Reading the interface between a minibinder and ribosome-binding factor A

The starting design is an 86-residue minibinder that lays two helices against ribosome-binding factor A from Fibrobacterota.

Target sequence: MPSEHFHIERLRELLQREIGLVISQELRDPRIPPVVTITRVKLAQDTRNATVFVSIYGDDQVKNDAIAALNKAASFIQCTVAGRITVKHFPHLYFKLDNSLEHSQHINELLKEIQDDLE

Starting design: SRLEEVKRLIRYYTPLWREAGRRLGEAHMAIPRTHAKYVRGDITRAEFYRDIRRDALVFFDTFMRYKRLSEKLMELITEYYELYAQ

Modelled complex:
């Protein structure tokens, strides 16, 4: 139904903003760097589970440690955000790295390979 | 020809993609700057809430533009190679 679909999209946007705030404001785990950005929230169709994709500045060790810390804190984040927004069921959160930016080096390499033909 | 059009599109989108990457880097740096202001006591808690929310939204918008441009360039480069394989 159109109105149900609209409500799911609005919930996704609200989760994205509020989860990002809790991470930046409330978590004290030293493995969580000061710059952690939510790039996408993927809700399951039943809205009981959400995968939260994050962008983290750092090398692979920093990124992996931060993901572990975020997943360890997932219940705290869920409870904290649930207290800030009005939703009937707040989803269980699972954090993953957003690997979309890994394309940058690959695209640069491909552009280099074809550069002479482009000019 | 389709090959010449694909080349033209790659030339068109490449600077847009590079600029989007530069803007994404700038948006990424805004968040730790706002956090440092709050930790230092230069802004109130209310100002921090307002500014960090704004910073996160700007980052999200620049990230999504960079991602869409990256996907567009990958499509075009893929088509470029397919046309040469013909």
């Amino acid at each position: 139904m159109p109105s149900e679909h609209f409500h799911i999209e609005r919930l996704r946007e609200l989760l994205q903003r509020e989860i990002g705030l809790v991470i930046s404001q409330e978590l004290r785990d030293p493995r969580i760097p000061p710059v952690v950005t939510i790039t996408r929230v993927k809700l399951a169709q039943d809205t009981r589970n959400a995968t939260v994709f994050v962008s983290i500045y750092g090398d692979d060790q920093v990124k992996n440690d931060a993901i572990a810390a975020l997943n360890k804190a997932a219940s705290f984040i869920q409870c904290t955000v649930a207290g800030r927004i009005t939703v009937k069921h707040f989803p269980h959160l699972y954090f993953k790295l957003d690997n979309s930016l890994e394309h940058s080096q690959h695209i640069n390499e491909l552009l280099k390979e074809i550069q002479d033909d482009l000019e | 020809s389709r090959l010449e059009e694909v080349k033209r599109l790659i030339r068109y989108y490449t600077p847009l993609w590079r600029e989007a990457g530069r803007r994404l880097g700038e948006a990424h740096m805004a968040i730790p700057r706002t956090h440092a202001k709050y930790v230092r006591g230069d802004i109130t808690r209310a100002e921090f809430y307002r500014d960090i929310r704004r910073d996160a939204l700007v980052f999200f918008d620049t990230f999504m533009r960079y991602k869409r441009l990256s996907e567009k360039l990958m499509e075009l480069i893929t088509e470029y190679y397919e046309l040469y394989a013909q």

Every structure and every change in binding described here is computed rather than measured.

The binder's first helix rests Trp17 on target Ile107 and Leu111, and pairs Lys7 with target Asp117. Its second helix follows the same helical stretch with Met74, Ile77, Tyr80 and Tyr81, and sets Phe59 and Phe63 on a target strand at Thr37 and Thr39. Each step is compared with the running best, initially this design.

Which way does binding move with Y49R and Y84K, both in the second helix? Neither way, by prediction. Binder position 49 largely lets go of target Gln25, while Lys84 replaces a hydrogen bond to target Asp117 with a salt bridge. The effects may cancel, or both may be small.

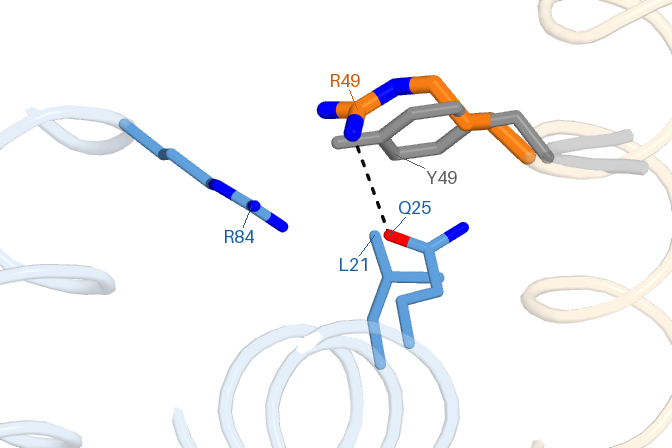
Y49R near target Gln25 and Arg84, with the old side chain gray, the new one orange and target residues blue. Dashes in these pictures mark polar contacts in a single prediction; some don't hold up in repeat predictions, and the text doesn't count them.

Would H28V and I52Y, one in each helix, help or hurt? Neither is expected. Valine gives up the histidine's contact with target Tyr57, but the longer tyrosine reaches target Leu21 and hydrogen-bonds to the backbone of Gly20, perhaps compensating.

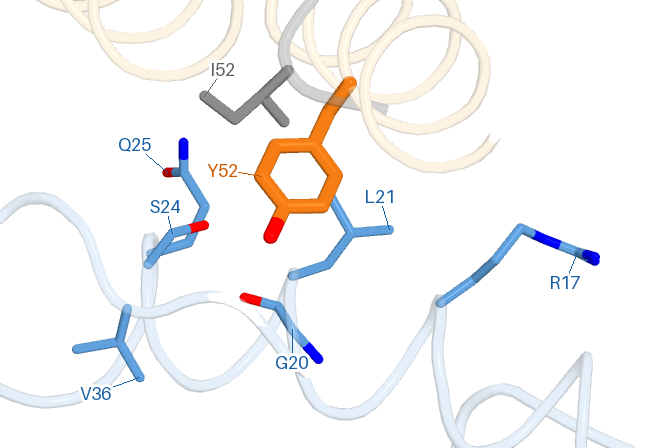
I52Y near target Gly20, Leu21 and Ser24.

Is it true that I31L and L73F, one per helix, would impair recognition? True, predicted recognition suffers. The original side chains only graze target Thr37 and Ile107, and the variant cannot be placed reliably, so contacts offer no explanation.

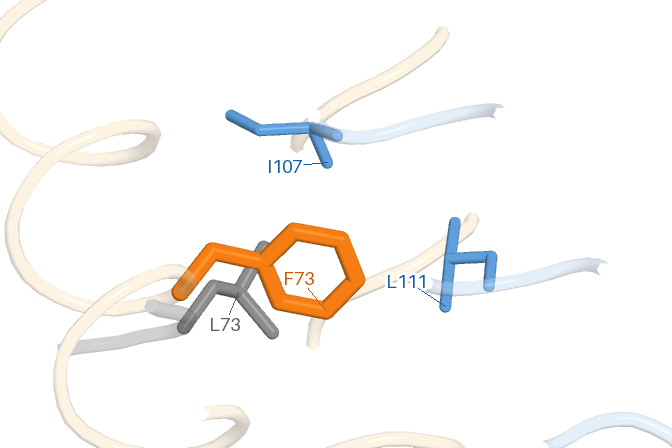
L73F near target Ile107 and Leu111.

Would you expect Y49S and Y81K, in the second helix, to destabilise the complex? No, predicted stability stays about the same. Serine falls short of target Gln25. Lysine makes a salt bridge with target Glu113, possibly offsetting the tyrosine's lost hydrogen bond there and its packing against target Ile114.

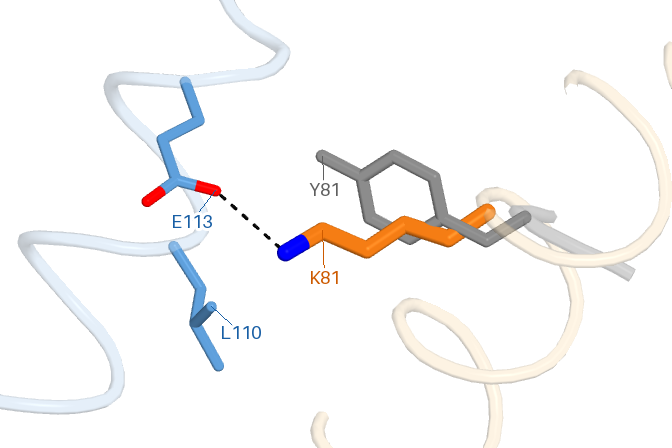
Y81K near target Leu110 and Glu113.

Up, down or flat for the second-helix swaps F48D and I52V? Computed binding is flat. Binder position 48 has no lasting contact either way, while valine meets target Pro34 instead of skimming Ser24. The starting design remains the running best.

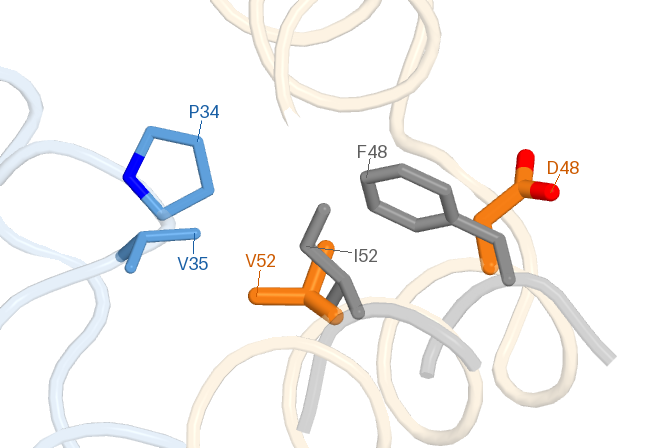
I52V and F48D with target Pro34 and Val35.

In which direction do K7Y and H28M, in the first helix, take binding? Downward, the prediction says. Tyrosine cannot keep the lysine's salt bridge to target Asp117, and methionine replaces the ring beside target Tyr57. Either could matter, but no dependable pose emerges to tell us.

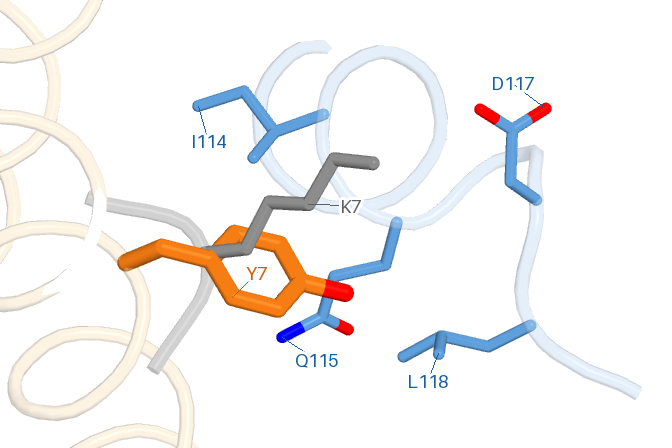
K7Y near target Asp117 and Leu118.

Do the second-helix neighbours Y66L and K67T help or hurt? Neither, really, in the model. Leucine loses the tyrosine's hydrogen bond to target Ser104 and most of its contact with Leu101. Threonine removes a positive charge near target Arg40, which may repay that loss.

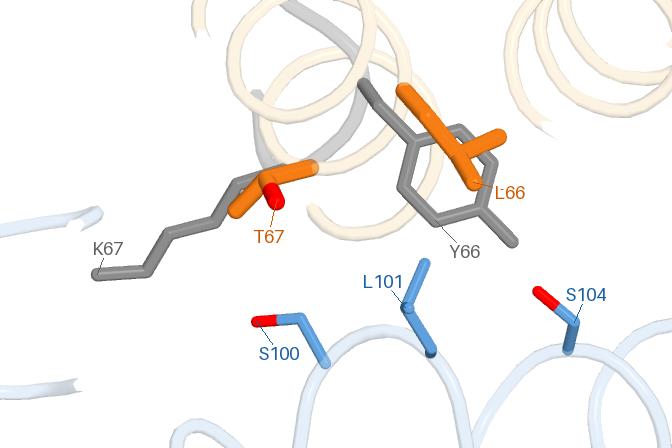
Y66L and K67T near target Ser100, Leu101 and Ser104.

Suppose someone claims that H28E with Y84K impairs recognition. True? No, predicted recognition holds steady. Glutamate lies against target Tyr57 as histidine does, and lysine again bridges to target Asp117 without evident gain.

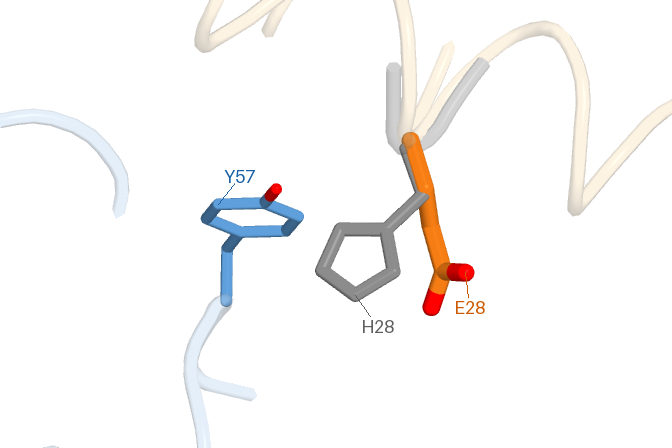
H28E beside target Tyr57.

Should T14S in the first helix and L57I in the second destabilise the complex? No, modelled stability hardly changes. Both swaps are conservative and lightly engaged: serine still brushes target Leu111, and binder position 57 shifts its faint contact from target Arg17 to Leu21.

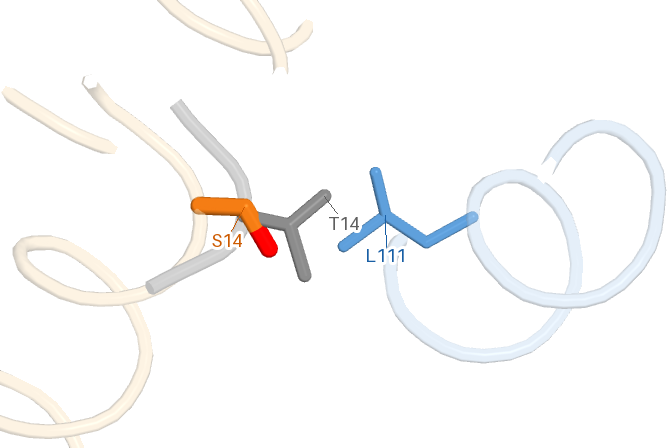
T14S beside target Leu111.

Is binding up, down or flat with F59E and Y84K, in the second helix? Up, by a large predicted margin, and both swaps enter the running best. Where phenylalanine leans on target Thr37, glutamate hydrogen-bonds to it, and lysine again pairs with target Asp117. Binder His28 also gains a hydrogen bond to target Thr37, and binder Tyr49 one to target Glu26.

Since Y84K has twice appeared without benefit, F59E is the likelier cause, although it is not tested alone. A carboxylate plausibly suits the threonine's hydroxyl better than a nonpolar ring does.

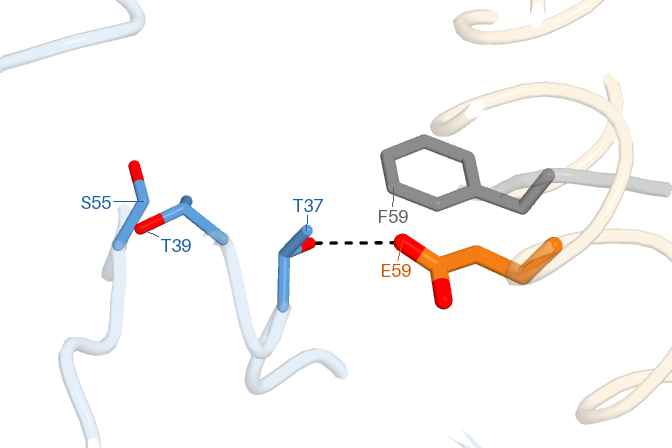
F59E near target Thr37, Thr39 and Ser55.

Where does binding go with R18K in the first helix and E59Y in the second? Sharply downward, as computed. Lysine loses the arginine's hydrogen bond to target Asn108. Tyrosine covers target Thr37 but bonds to Ser55 instead, the binder shifts, and its His28 loses the bond to Thr37 too. This fits a preference for glutamate over a ring, though R18K may share the blame.

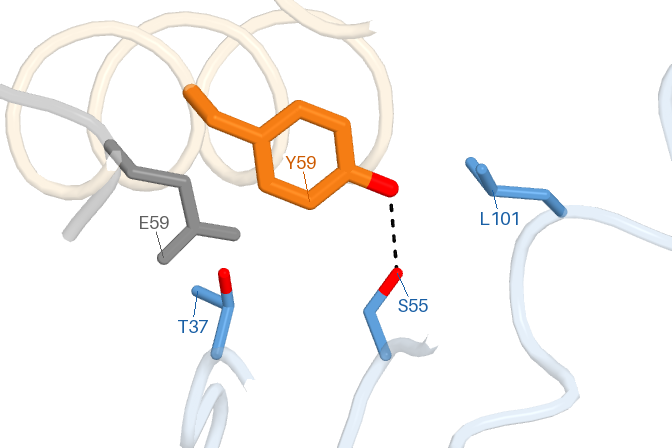
E59Y near target Thr37, Ser55 and Leu101.

Would H28E with F48L help or hurt? Hurt, and badly, in the prediction, which finds no convincing pose. Binder Phe48 is peripheral, but His28 in the running best touches target Val35 and hydrogen-bonds to Thr37 and Tyr57. Glutamate, tolerated here earlier, may now be repelled by binder Glu59.

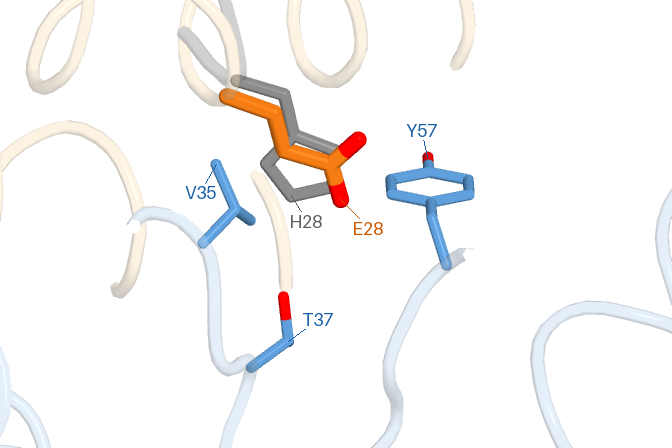
H28E near target Val35, Thr37 and Tyr57.

Is it fair to say that I10Y, in the first helix, with Y66L would impair recognition? Yes, predicted recognition is greatly impaired, and the binder's placement becomes uncertain. Binder Ile10 nestles against target Ile114 and Leu118, where tyrosine may be too bulky. Y66L seems less suspect, being tolerated earlier and replacing a residue that now only skims target Ser104.

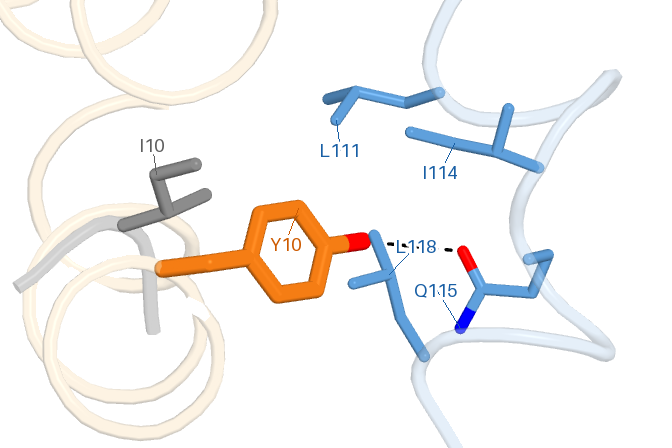
I10Y near target Ile114 and Leu118.

Would you expect R45L and F60H, in the second helix, to destabilise the complex? Yes, the modelled complex is far less stable. Binder position 45 makes no steady contact before or after. Histidine adds hydrogen bonds to target Gln16 and the Ile38 backbone, but loses the phenylalanine's packing against Arg17, and contacts with target Glu26, Pro34 and Val35 drop away elsewhere. The new bonds apparently cannot cover the cost.

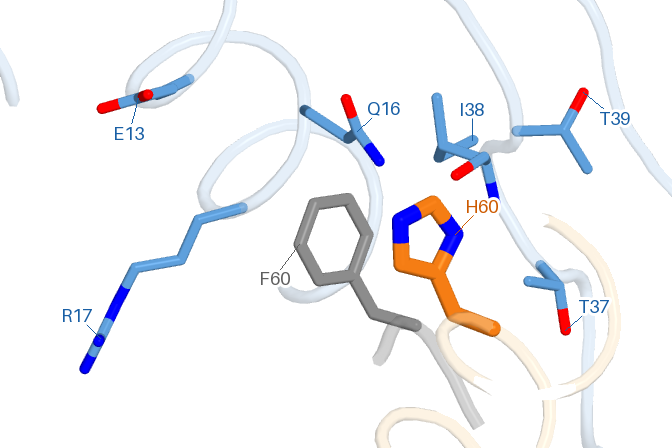
F60H near target Gln16, Arg17 and Ile38.

Up, down or flat for T14Y with H28N, both in the first helix? Far down, by prediction, with no trustworthy placement of the binder. Tyrosine may crowd target Leu111, which threonine only brushes, and the shorter asparagine may miss the histidine's contacts with target Val35, Thr37 and Tyr57. The two effects cannot be separated.

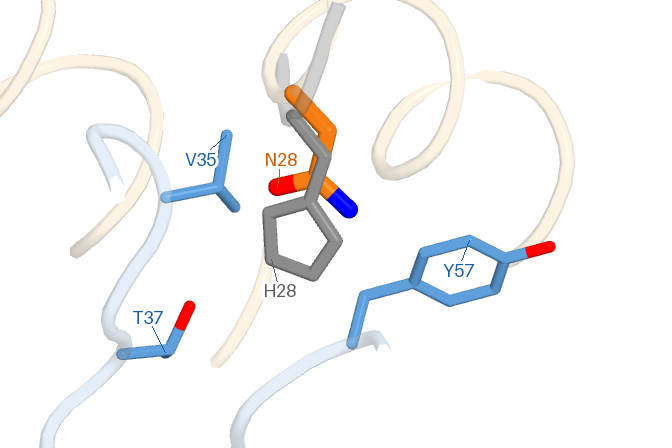
H28N near target Val35, Thr37 and Tyr57.

Which way do the second-helix swaps Y49Q and F60W move binding? Predicted binding stays level, and the running best stands. Glutamine stays on target Gln25 but gives up Glu26, which binder Arg45 picks up. Tryptophan keeps a large ring against target Gln16 and bonds to the Ile38 backbone. Binder His28 loses its bond to target Thr37, so that bond alone seems dispensable.

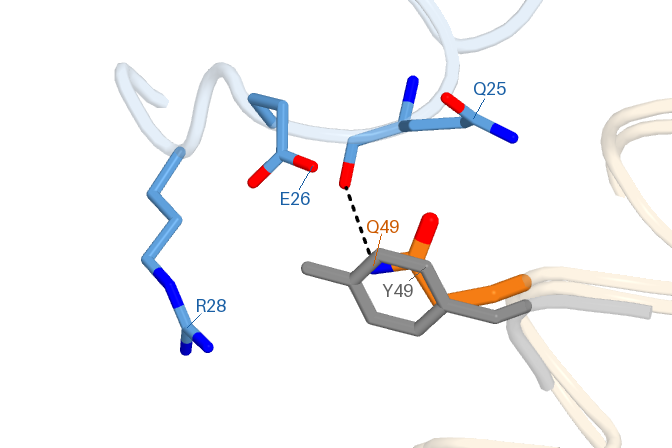
Y49Q near target Gln25, Glu26 and Arg28.

Would P32I in the first helix and Y49R in the second help or hurt? Help, the prediction says, and both join the running best. Isoleucine rests on target Val35 where proline touched Pro34, and may also suit a helix better. Arginine turns the tyrosine's hydrogen bond to target Glu26 into a salt bridge, despite lying near the like charge of target Arg84. Binder His35 and Arg45 gain contacts with target Pro34 and Arg28, respectively. The earlier variant with Y49R shows neither that bridge nor a gain, but its background differs, so neither swap can claim sole credit.

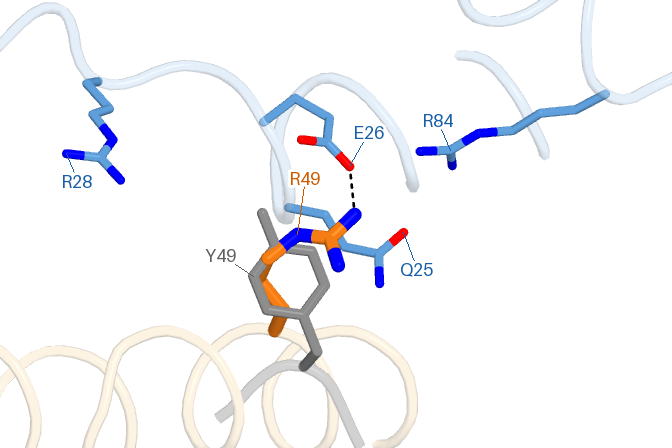
Y49R near target Gln25, Glu26, Arg28 and Arg84.

The overall best carries P32I, Y49R, F59E and Y84K, and is predicted to bind far better than the start, with a confidently modelled interface.

Final design: SRLEEVKRLIRYYTPLWREAGRRLGEAHMAIIRTHAKYVRGDITRAEFRRDIRRDALVEFDTFMRYKRLSEKLMELITEYYELKAQ

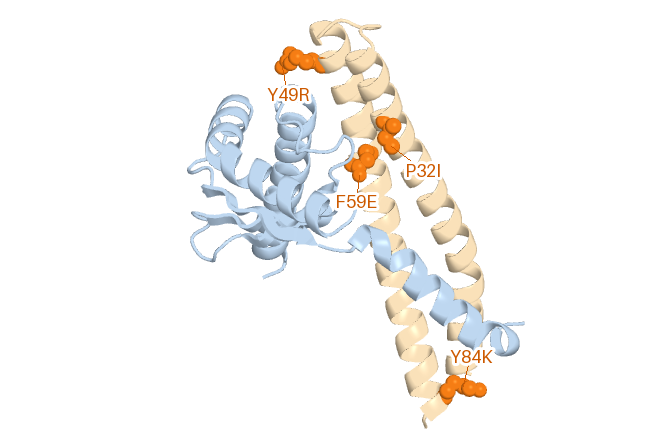
The whole final complex, with the target pale blue, the binder pale orange and the side chains that differ from the start as orange spheres.

So what does this target want from a binder? Along its helix from Ile107 to Leu118, the predictions favor a hydrophobic face, supplied by binder Ile10, Trp17, Met74, Ile77 and Tyr80, with binder Lys7 and Lys84 paired to target Asp117. At the target strand, they favor a glutamate at binder position 59 bonded to Thr37, with binder His28 and Phe63 alongside, and a large aromatic ring at binder position 60 against target Gln16. They also favor the combination of isoleucine at binder position 32 on target Val35 and arginine at 49 reaching target Glu26.

The cautions are less certain, since every swap comes with a partner. The predictions lean against tyrosine at binder positions 7, 10 and 14, a ring at 59, histidine at 60, and replacing His28 once Glu59 is in place.